# Exploring a minibinder against a histidine phosphatase family protein

Our target was a histidine phosphatase family protein from Actinomycetota.

Target sequence: MEIVLVRHGQPEWVRDDLNVDNPPLTSLGFRQAELVGRALEKEHFDQVWVSPLLRAQQTAAPLLQMLDLPLGEESTQAWLEEIRNPLWHGTPREKADAAYQEERSRPAEKRWDGLQDGEPVRDFVQRIHFGANLFLSERGITRSAQQLPVWNIEKPDQTILLIAHAGTNSVFINHMLGLTPTPWEWERFVIAHASINRLSSYEIGDGHTFGLTKLSDVEHLQADERTY

Starting binder: MPTSEEELIAYVRILRNPSASEEEIREAVRRVGEAAKREGLTRKQLKQLFSGARYEIVKLLAKRSSDGDAEERADEILDEMLAALD

Predicted complex (target, then binder):
């Protein structure tokens, strides 16, 4: 089977020098959404699921329209939501900049705490791991009791598309590969806006394992359309 | 024997079923605690496991009833699971 992961297009994090919570896409972000939609429109997906956040919903909209699939709650998986930031909406952009600078300067183990007043990274990783396991189990995909990353897959021919975020996608990739989590997965699996990422399963013993066959594929984007 | 994570997944699936009885729901909560005890989890480890499901649990509790604070009810459910470790 294959799990295809798309990161949303470029979002408008700052408007008039003020932070924007749950931002829409920029004009470039909407163009990136159209281009990733065209890149995927002729592929078959048994399921398409989207983060509830506006930027992910807007990124999914062109492809869902091309596939004649509903947008909104019917295509939404709540566990796909990005790590939650502090409530910065309407504050000066420098407030967010300072928070990220402080986080970068911490000792490595303190990165688990996340941003002050935000979702701790340890909680975010647990949310993605649990949400992934629940989602996969409902689709006949369960982790073996073995120490190695072996999965039981009831329907090995299915293809699933997830449209989410850098944090969500990198933590999900880590989970499917069975790697030890770190509080900086999105700095290890560097995923461009509107990039295409692929996990493909293959048989191993009586079960299956996943390989990362594409990471941050931007071949559908021109150089001036590629952002991080 | 199902793991504590597998029982927690089962609990969330039961919560998603609008026809699930109150007894089915409480039995699912009990099974999470019993599985955690069999695995020898510490209270900290069970709290950490629950935190992964907490977002979904709160959302589902709010959908099932407009009565009370879904966050507070989620905390009470965690306390019931933790009680199995005493």
């Amino acid at each position: 089977m294959e799990i295809v992961l798309v990161r949303h297009g470029q979002p408008e994090w700052v408007r008039d020098d003020l932070n924007v919570d749950n931002p829409p896409l920029t004009s470039l972000g909407f163009r990136q959404a159209e281009l990733v939609g065209r890149a995927l429109e002729k592929e078959h997906f048994d399921q398409v699921w989207v983060s509830p956040l506006l930027r992910a919903q807007q990124t999914a909209a062109p492809l869902l329209q091309m596939l004649d699939l509903p947008l909104g709650e019917e295509s939404t998986q709540a566990w796909l939501e990005e790590i939650r930031n502090p409530l910065w909406h309407g504050t000066p952009r420098e407030k967010a900049d300072a928070a990220y600078q402080e986080e970068r300067s911490r000792p490595a183990e303190k990165r688990w705490d996340g941003l002050q007043d935000g979702e701790p990274v340890r909680d975010f990783v647990q949310r993605i791991h649990f949400g992934a396991n629940l989602f996969l189990s409902e689709r006949g995909i369960t982790r073996s009791a073995q120490q190695l990353p072996v999965w039981n897959i009831e329907k090995p021919d299915q293809t699933i598309l997830l449209i989410a975020h850098a944090g969500t996608n990198s933590v999900f990739i880590n989970h499917m590969l069975g790697l030890t989590p770190t509080p900086w997965e999105w700095e290890r699996f560097v995923i461009a806006h509107a990039s295409i990422n692929r996990l493909s399963s293959y048989e191993i013993g009586d079960g299956h394992t996943f390989g990362l066959t594409k990471l941050s594929d931007v071949e559908h984007l021109q150089a001036d359309e590629r952002t991080y | 024997m199902p793991t504590s994570e597998e029982e927690l997944i089962a609990y969330v699936r039961i919560l998603r079923n609008p026809s699930a009885s109150e007894e089915e729901i409480r039995e699912a909560v009990r099974r999470v605690g019993e599985a955690a005890k069999r695995e020898g989890l510490t209270r900290k480890q069970l709290k950490q496991l629950f935190s992964g499901a907490r977002y979904e649990i709160v959302k589902l509790l709010a959908k099932r009833s407009s009565d009370g604070d879904a966050e507070e009810r989620a905390d009470e459910i965690l306390d019931e699971m933790l009680a199995a470790l005493d």

Every structure and binding outcome here is a prediction, and none has been checked by experiment.

## Round 1: Ser51 to Asn

Introducing Ser51 to Asn into the binder kept its predicted affinity about level, so we stayed with the starting design. On the binder's third helix, serine had grazed the target's Asp123 and Gln126, and asparagine grazed only Asp123. One small polar side chain had replaced another, apparently to little effect.

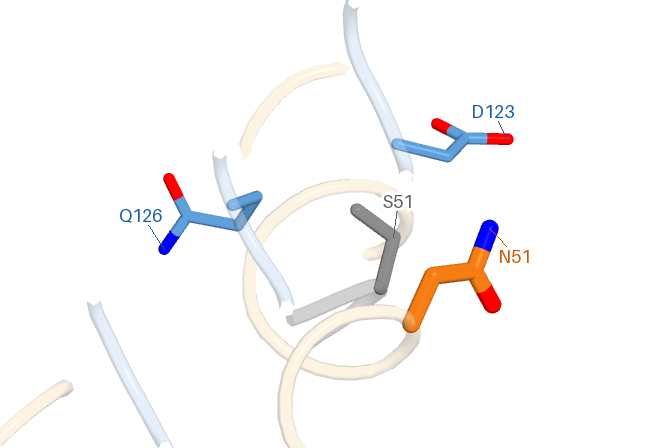
Ser51 to Asn beside target Asp123 and Gln126, with the old side chain gray, the new one orange and target residues blue. Only one of the repeated predictions is pictured each time, with dashes for its possible hydrogen bonds; the text follows the consensus of the predictions, so the two can differ.

## Round 2: Arg16 to Glu, Gln48 to Leu

When Arg16 to Glu and Gln48 to Leu were introduced, the modelled complex was weaker, and we dropped both. Arg16, on the binder's first helix, had rested on the target's Leu134 and formed a salt bridge with its Glu138. Glutamate put two negative charges side by side instead. On the third helix, Leu48 kept glutamine's contact with target Gln126 and added Arg122. Repulsion is the likely culprit, though neither mutation was tested alone.

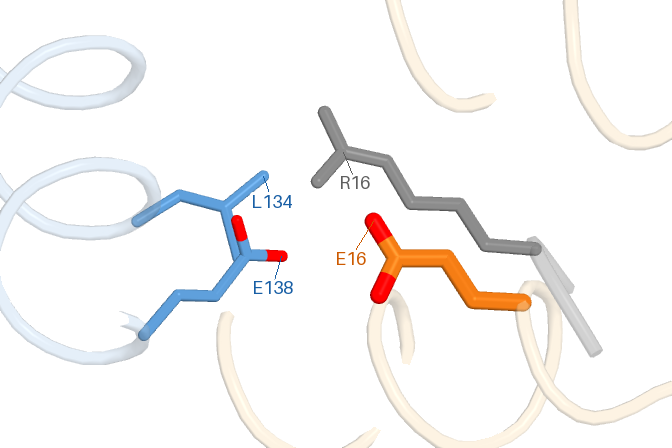
Arg16 to Glu, with target Leu134 and Glu138.

## Round 3: Ile9 to Phe

The Ile9 to Phe form of the binder was predicted to grip the target far more tightly, and it became the best design so far. Notice that this first-helix position kept the same target partners: Phe130, Asn133 and Leu134. The binder's Arg13 and Arg16 even lost touch with Leu134. The contacts alone don't explain the gain, but a broad aromatic ring plausibly covered this largely hydrophobic helix surface better.

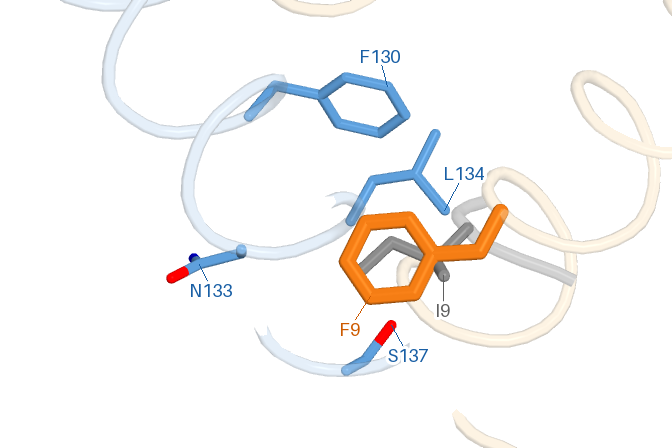
Ile9 to Phe, with target Phe130, Asn133, Leu134 and Ser137.

## Round 4: Phe9 to Leu, Gln48 to Asn

Phe9 to Leu with Gln48 to Asn: a far worse binder by prediction, so we kept neither. Leucine reached the target's Phe130 and Leu134 but lost Asn133, and the shorter Asn48 only brushed target Gln126. A new hydrogen bond from binder Ser51 to Gln126 did not compensate. Losing the ring probably mattered, although both mutations reduced contact.

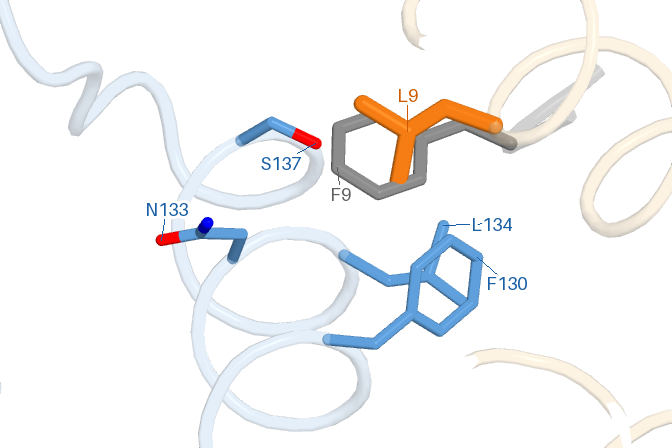
Phe9 to Leu, with target Phe130, Asn133 and Leu134.

## Round 5: Phe9 to Met, Arg16 to Val

The variant with Phe9 to Met and Arg16 to Val lost a great deal of predicted affinity and was discarded. Methionine touched all three of the ring's target partners, but valine gave up the salt bridge to target Glu138. A second bridge, from binder Lys59 to target Glu81, also disappeared. We can't divide the blame among these losses.

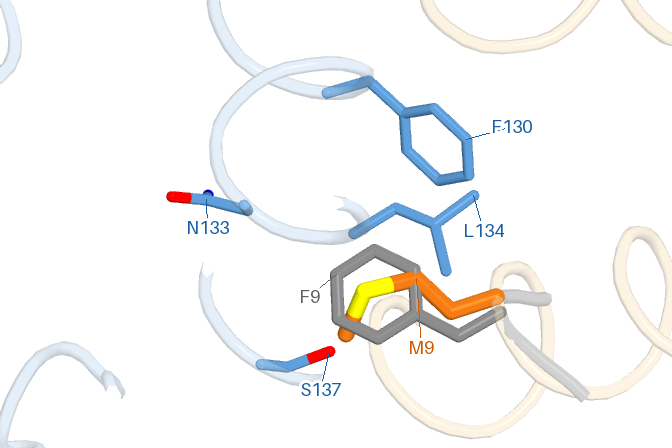
Phe9 to Met, with target Phe130, Asn133 and Leu134.

## Round 6: Ala62 to Asn

Introducing Ala62 to Asn left the computed affinity about the same, and the best design so far stood. Neither side chain made lasting contact with the target from this third-helix position, which probably explains the indifference.

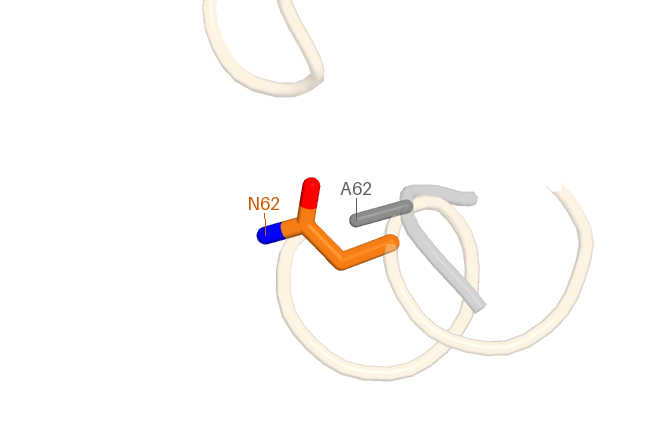
Ala62 to Asn, with no target residue close enough to draw.

## Round 7: Gln48 to Phe

When Gln48 to Phe was introduced, the predicted complex was much the same, so we retained glutamine. The ring lay against the target's Gln126, as glutamine had, and binder Leu49 picked up target Phe130. An aromatic group seemingly had little to gain against a polar partner.

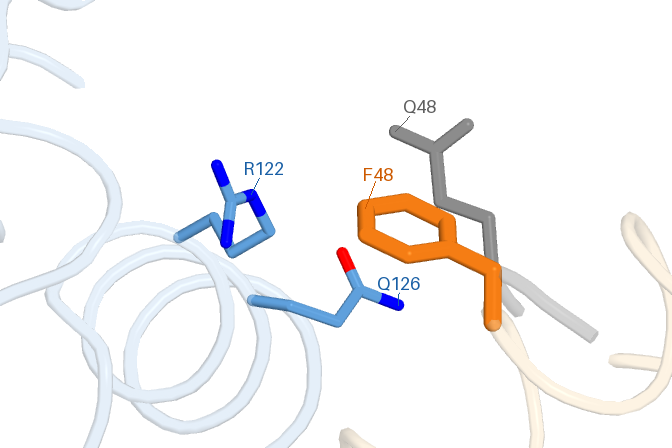
Gln48 to Phe, with target Arg122 and Gln126.

## Round 8: Glu5 to Met

The Glu5 to Met form was expected to grip about as tightly, and we did not adopt it. Near the start of the first helix, glutamate had only skimmed the target's Asn133, whereas methionine settled against its Phe130. That sounds like a good match, but binder Leu8, Phe9, Val12 and Ala53 may already have covered that ring well enough.

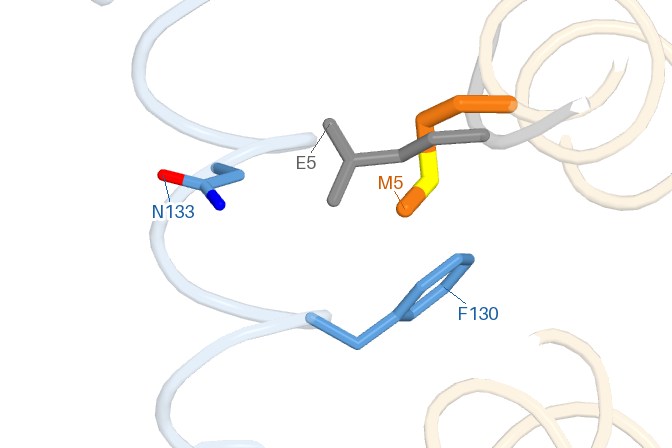
Glu5 to Met, with target Phe130 and Asn133.

## Round 9: Phe9 to Gln, Arg16 to His

Phe9 to Gln with Arg16 to His: a much poorer predicted binder, which we set aside. Glutamine lost the target's Asn133 and brought a polar amide to its hydrophobic Phe130 and Leu134. Histidine, shorter than arginine and mostly uncharged, lost the bridge to target Glu138. Either could have hurt.

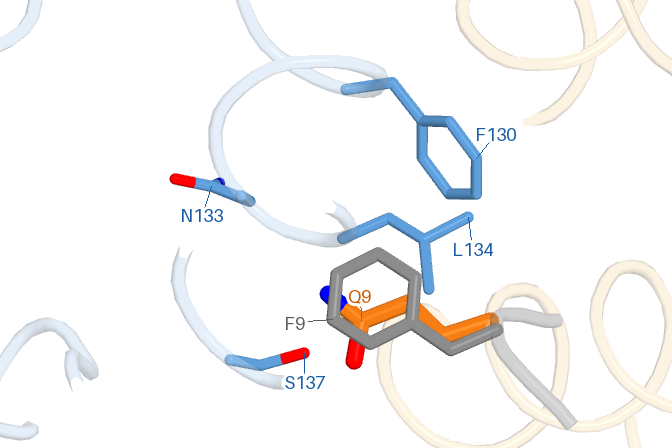
Phe9 to Gln, with target Phe130, Asn133 and Leu134.

## Round 10: Phe9 to Tyr, Lys59 to Arg

The variant with Phe9 to Tyr and Lys59 to Arg lost predicted affinity and went no further. Tyrosine kept the same three target partners while adding a hydroxyl. On the third helix, Arg59 leaned on target Ala78 but lost lysine's salt bridge to target Glu81. The hydroxyl or the lost bridge might be responsible. Either way, preserving a charge did not preserve its pairing.

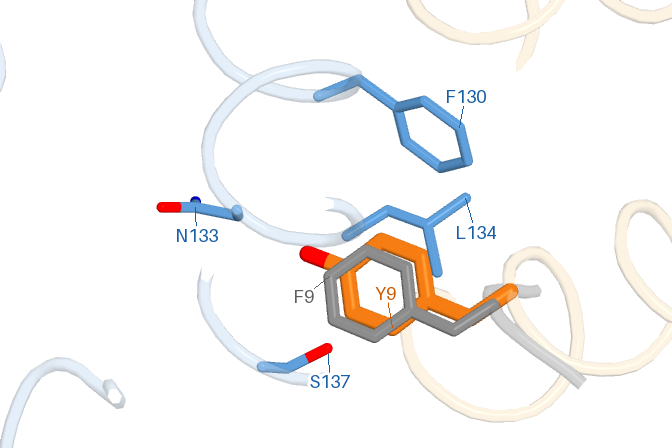
Phe9 to Tyr, with target Phe130, Asn133 and Leu134.

## Round 11: Phe9 to Met, Gln48 to Tyr

Introducing Phe9 to Met and Gln48 to Tyr sharply lowered the predicted affinity, and we rejected the pair. The whole binder docked differently. Met9 left the target's Phe130 patch for Thr142, while Tyr48 left target Gln126 for Ala78 and Glu81, hydrogen bonding to the latter. These contacts belonged to another arrangement, so they say little about fit at the original site.

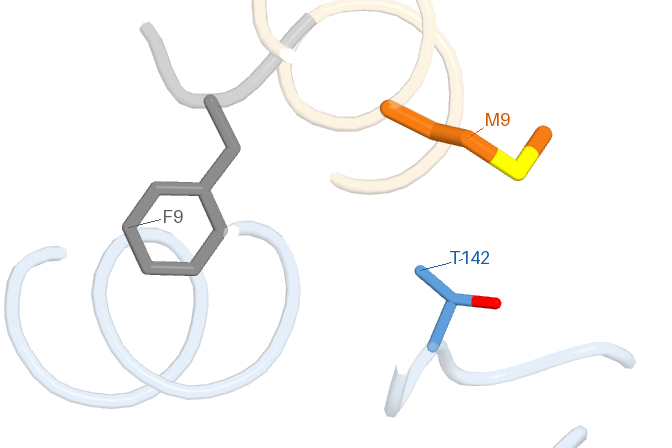
Phe9 to Met near target Thr142, with the old binder laid onto the new pose.

## Round 12: Gln48 to Glu, Ala53 to Val

When Gln48 to Glu and Ala53 to Val were introduced, the predicted complex was far weaker, and neither was kept. The binder could not be placed reliably, so we can only speculate. Its third-helix Ala53 had sat against the target's Phe130, where branched valine might not fit. The new charge at position 48, formerly against target Gln126, could also have contributed.

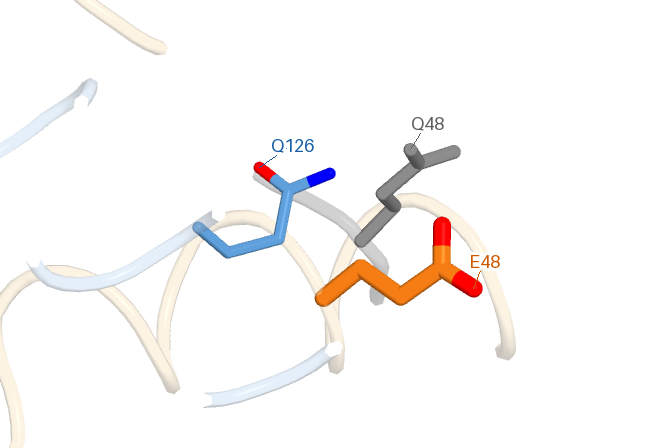
Gln48 to Glu, with target Gln126.

## Round 13: Glu5 to Ile, Tyr55 to Arg

The form with Glu5 to Ile and Tyr55 to Arg was predicted to grip far less tightly, and we abandoned it. Ile5 met the target's Phe130, as methionine had without harm, so suspicion falls on position 55 in the third helix. Tyrosine had lain against target Glu81 and Arg127 and hydrogen bonded to Glu81 and Arg84. Arginine formed salt bridges with target Glu81 and Glu119, but came close to Arg84 and Arg127. Repulsion and the missing ring may have outweighed those bridges.

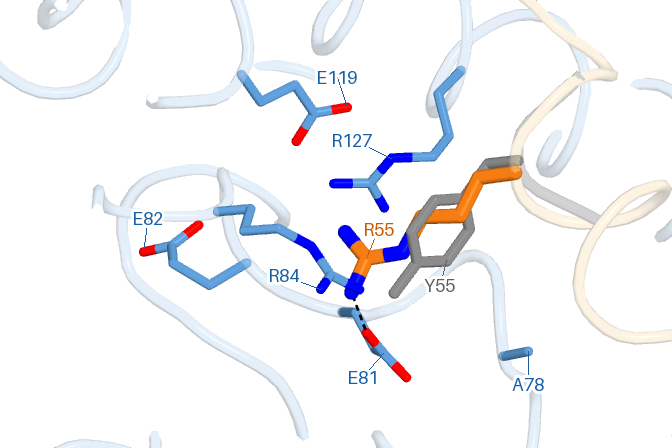
Tyr55 to Arg, with target Glu81, Arg84, Glu119 and Arg127.

## Round 14: Leu8 to Arg, Glu56 to Val

Leu8 to Arg with Glu56 to Val: a far worse binder in the modelling, and we moved on without it. No trustworthy docking emerged. Leu8, on the first helix, had nestled against the target's Phe130, while Glu56, on the third, only grazed its Leu134. Pushing a charge into the hydrophobic patch is a plausible cause, though valine cannot be cleared.

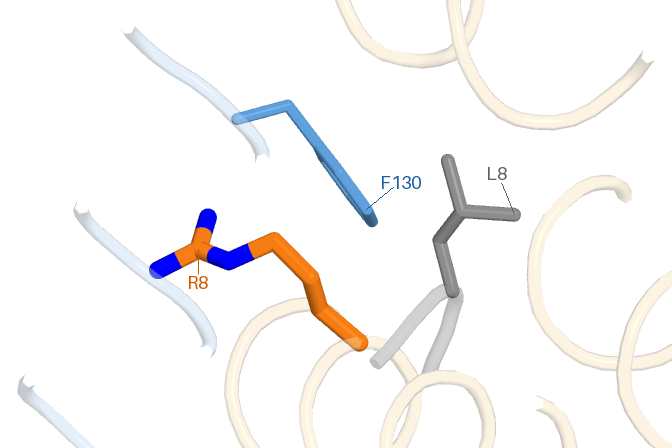
Leu8 to Arg near target Phe130, with the variant laid onto the earlier design's pose.

## Round 15: Gly52 to Met, Ala53 to Gln

The variant with Gly52 to Met and Ala53 to Gln lost much of its predicted affinity and was dropped. Its placement, too, was uncertain. Gly52 had skimmed the target's Gln126, Arg127 and Phe130, with Ala53 also against Phe130. Small residues let helices approach closely, and two long side chains may have held them apart.

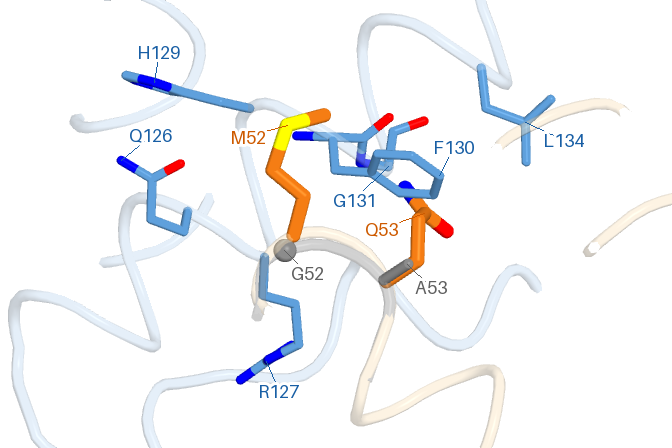
Gly52 to Met and Ala53 to Gln near target Gln126, Arg127 and Phe130, with the variant laid onto the earlier design's pose.

## Round 16: Ser51 to Val, Tyr55 to Phe

Introducing Ser51 to Val and Tyr55 to Phe raised the predicted affinity, and both joined Phe9 in the best design so far. Where serine had brushed the target's Gln126, valine sat against its Asp123. Phe55 gave up tyrosine's hydrogen bonds but lay against target Ala78, Glu81, Arg84 and Arg127. Even charged side chains have nonpolar stems, so better packing may explain the gain, though neither mutation can claim it alone.

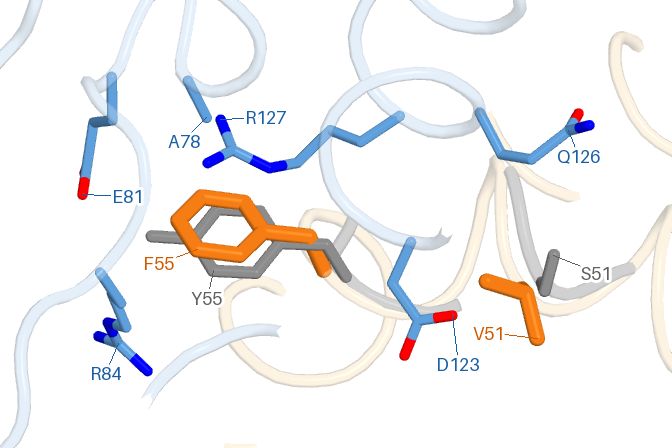
Ser51 to Val and Tyr55 to Phe, with target Ala78, Glu81, Arg84, Asp123 and Arg127.

## Round 17: Gln48 to Phe, Glu56 to Leu

When Gln48 to Phe and Glu56 to Leu were introduced, the computed complex was far weaker, with no dependable binding geometry, so we kept neither. The original residues had only brushed the target's Gln126 and Ala78, respectively, which hardly explains the loss. Phe48 had been tolerated earlier, pointing toward Leu56, but that was before positions 51 and 55 changed.

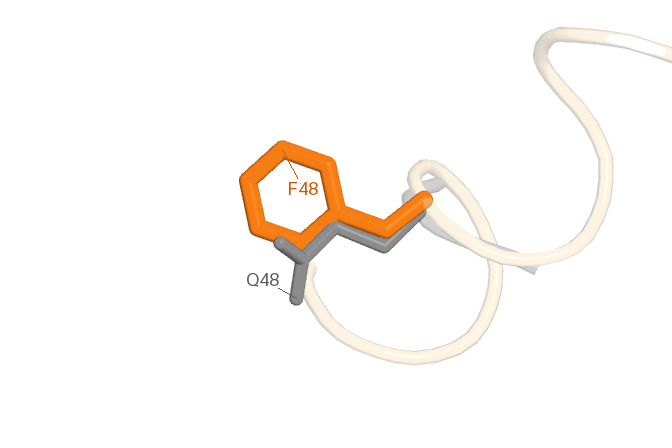
Gln48 to Phe, with the variant laid onto the earlier design's pose and no target residue close enough to draw.

## Round 18: Lys44 to Ala

The Lys44 to Ala form was predicted to grip about as tightly, and lysine stayed. Neither residue consistently reached the target from this third-helix position, so removing the charge presumably cost little.

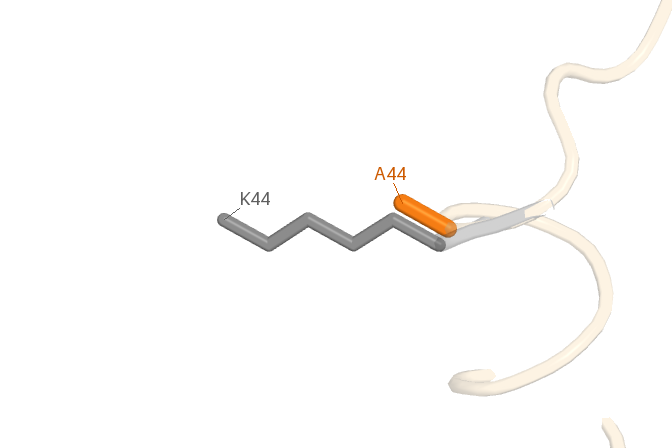
Lys44 to Ala, with no target residue close enough to draw.

## What this target wants from a binder

The best design overall came from round 16 and carried Ile9 to Phe, Ser51 to Val and Tyr55 to Phe. It was predicted to bind far better than the start, with a confidently modelled interface.

Final binder: MPTSEEELFAYVRILRNPSASEEEIREAVRRVGEAAKREGLTRKQLKQLFVGARFEIVKLLAKRSSDGDAEERADEILDEMLAALD

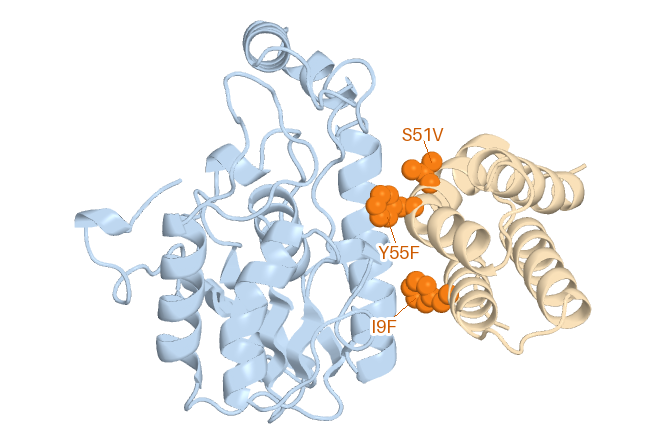
The final complex, with the target pale blue, the binder pale orange and side chains that differ from the start as orange spheres.

So what did the predictions favor? First came hydrophobic cover for the target's Phe130 and Leu134, supplied by binder Leu8, Val12 and especially Phe9, with small Gly52 and Ala53 alongside. Second came the pairing of binder Val51, against target Asp123, with Phe55, amid target Ala78, Glu81, Arg84 and Arg127. Around these, the favored design held three salt bridges: binder Arg16 to target Glu138, Lys59 to Glu81, and Lys63 to Glu73.

The predictions argued against replacing Phe9 or Arg16, enlarging binder positions 52 and 53, placing arginine at 8 or 55, and making 56 hydrophobic. Those warnings all came from paired mutations, so treat each as an inference. Single mutations at binder positions 5, 44, 48 and 62 made little predicted difference.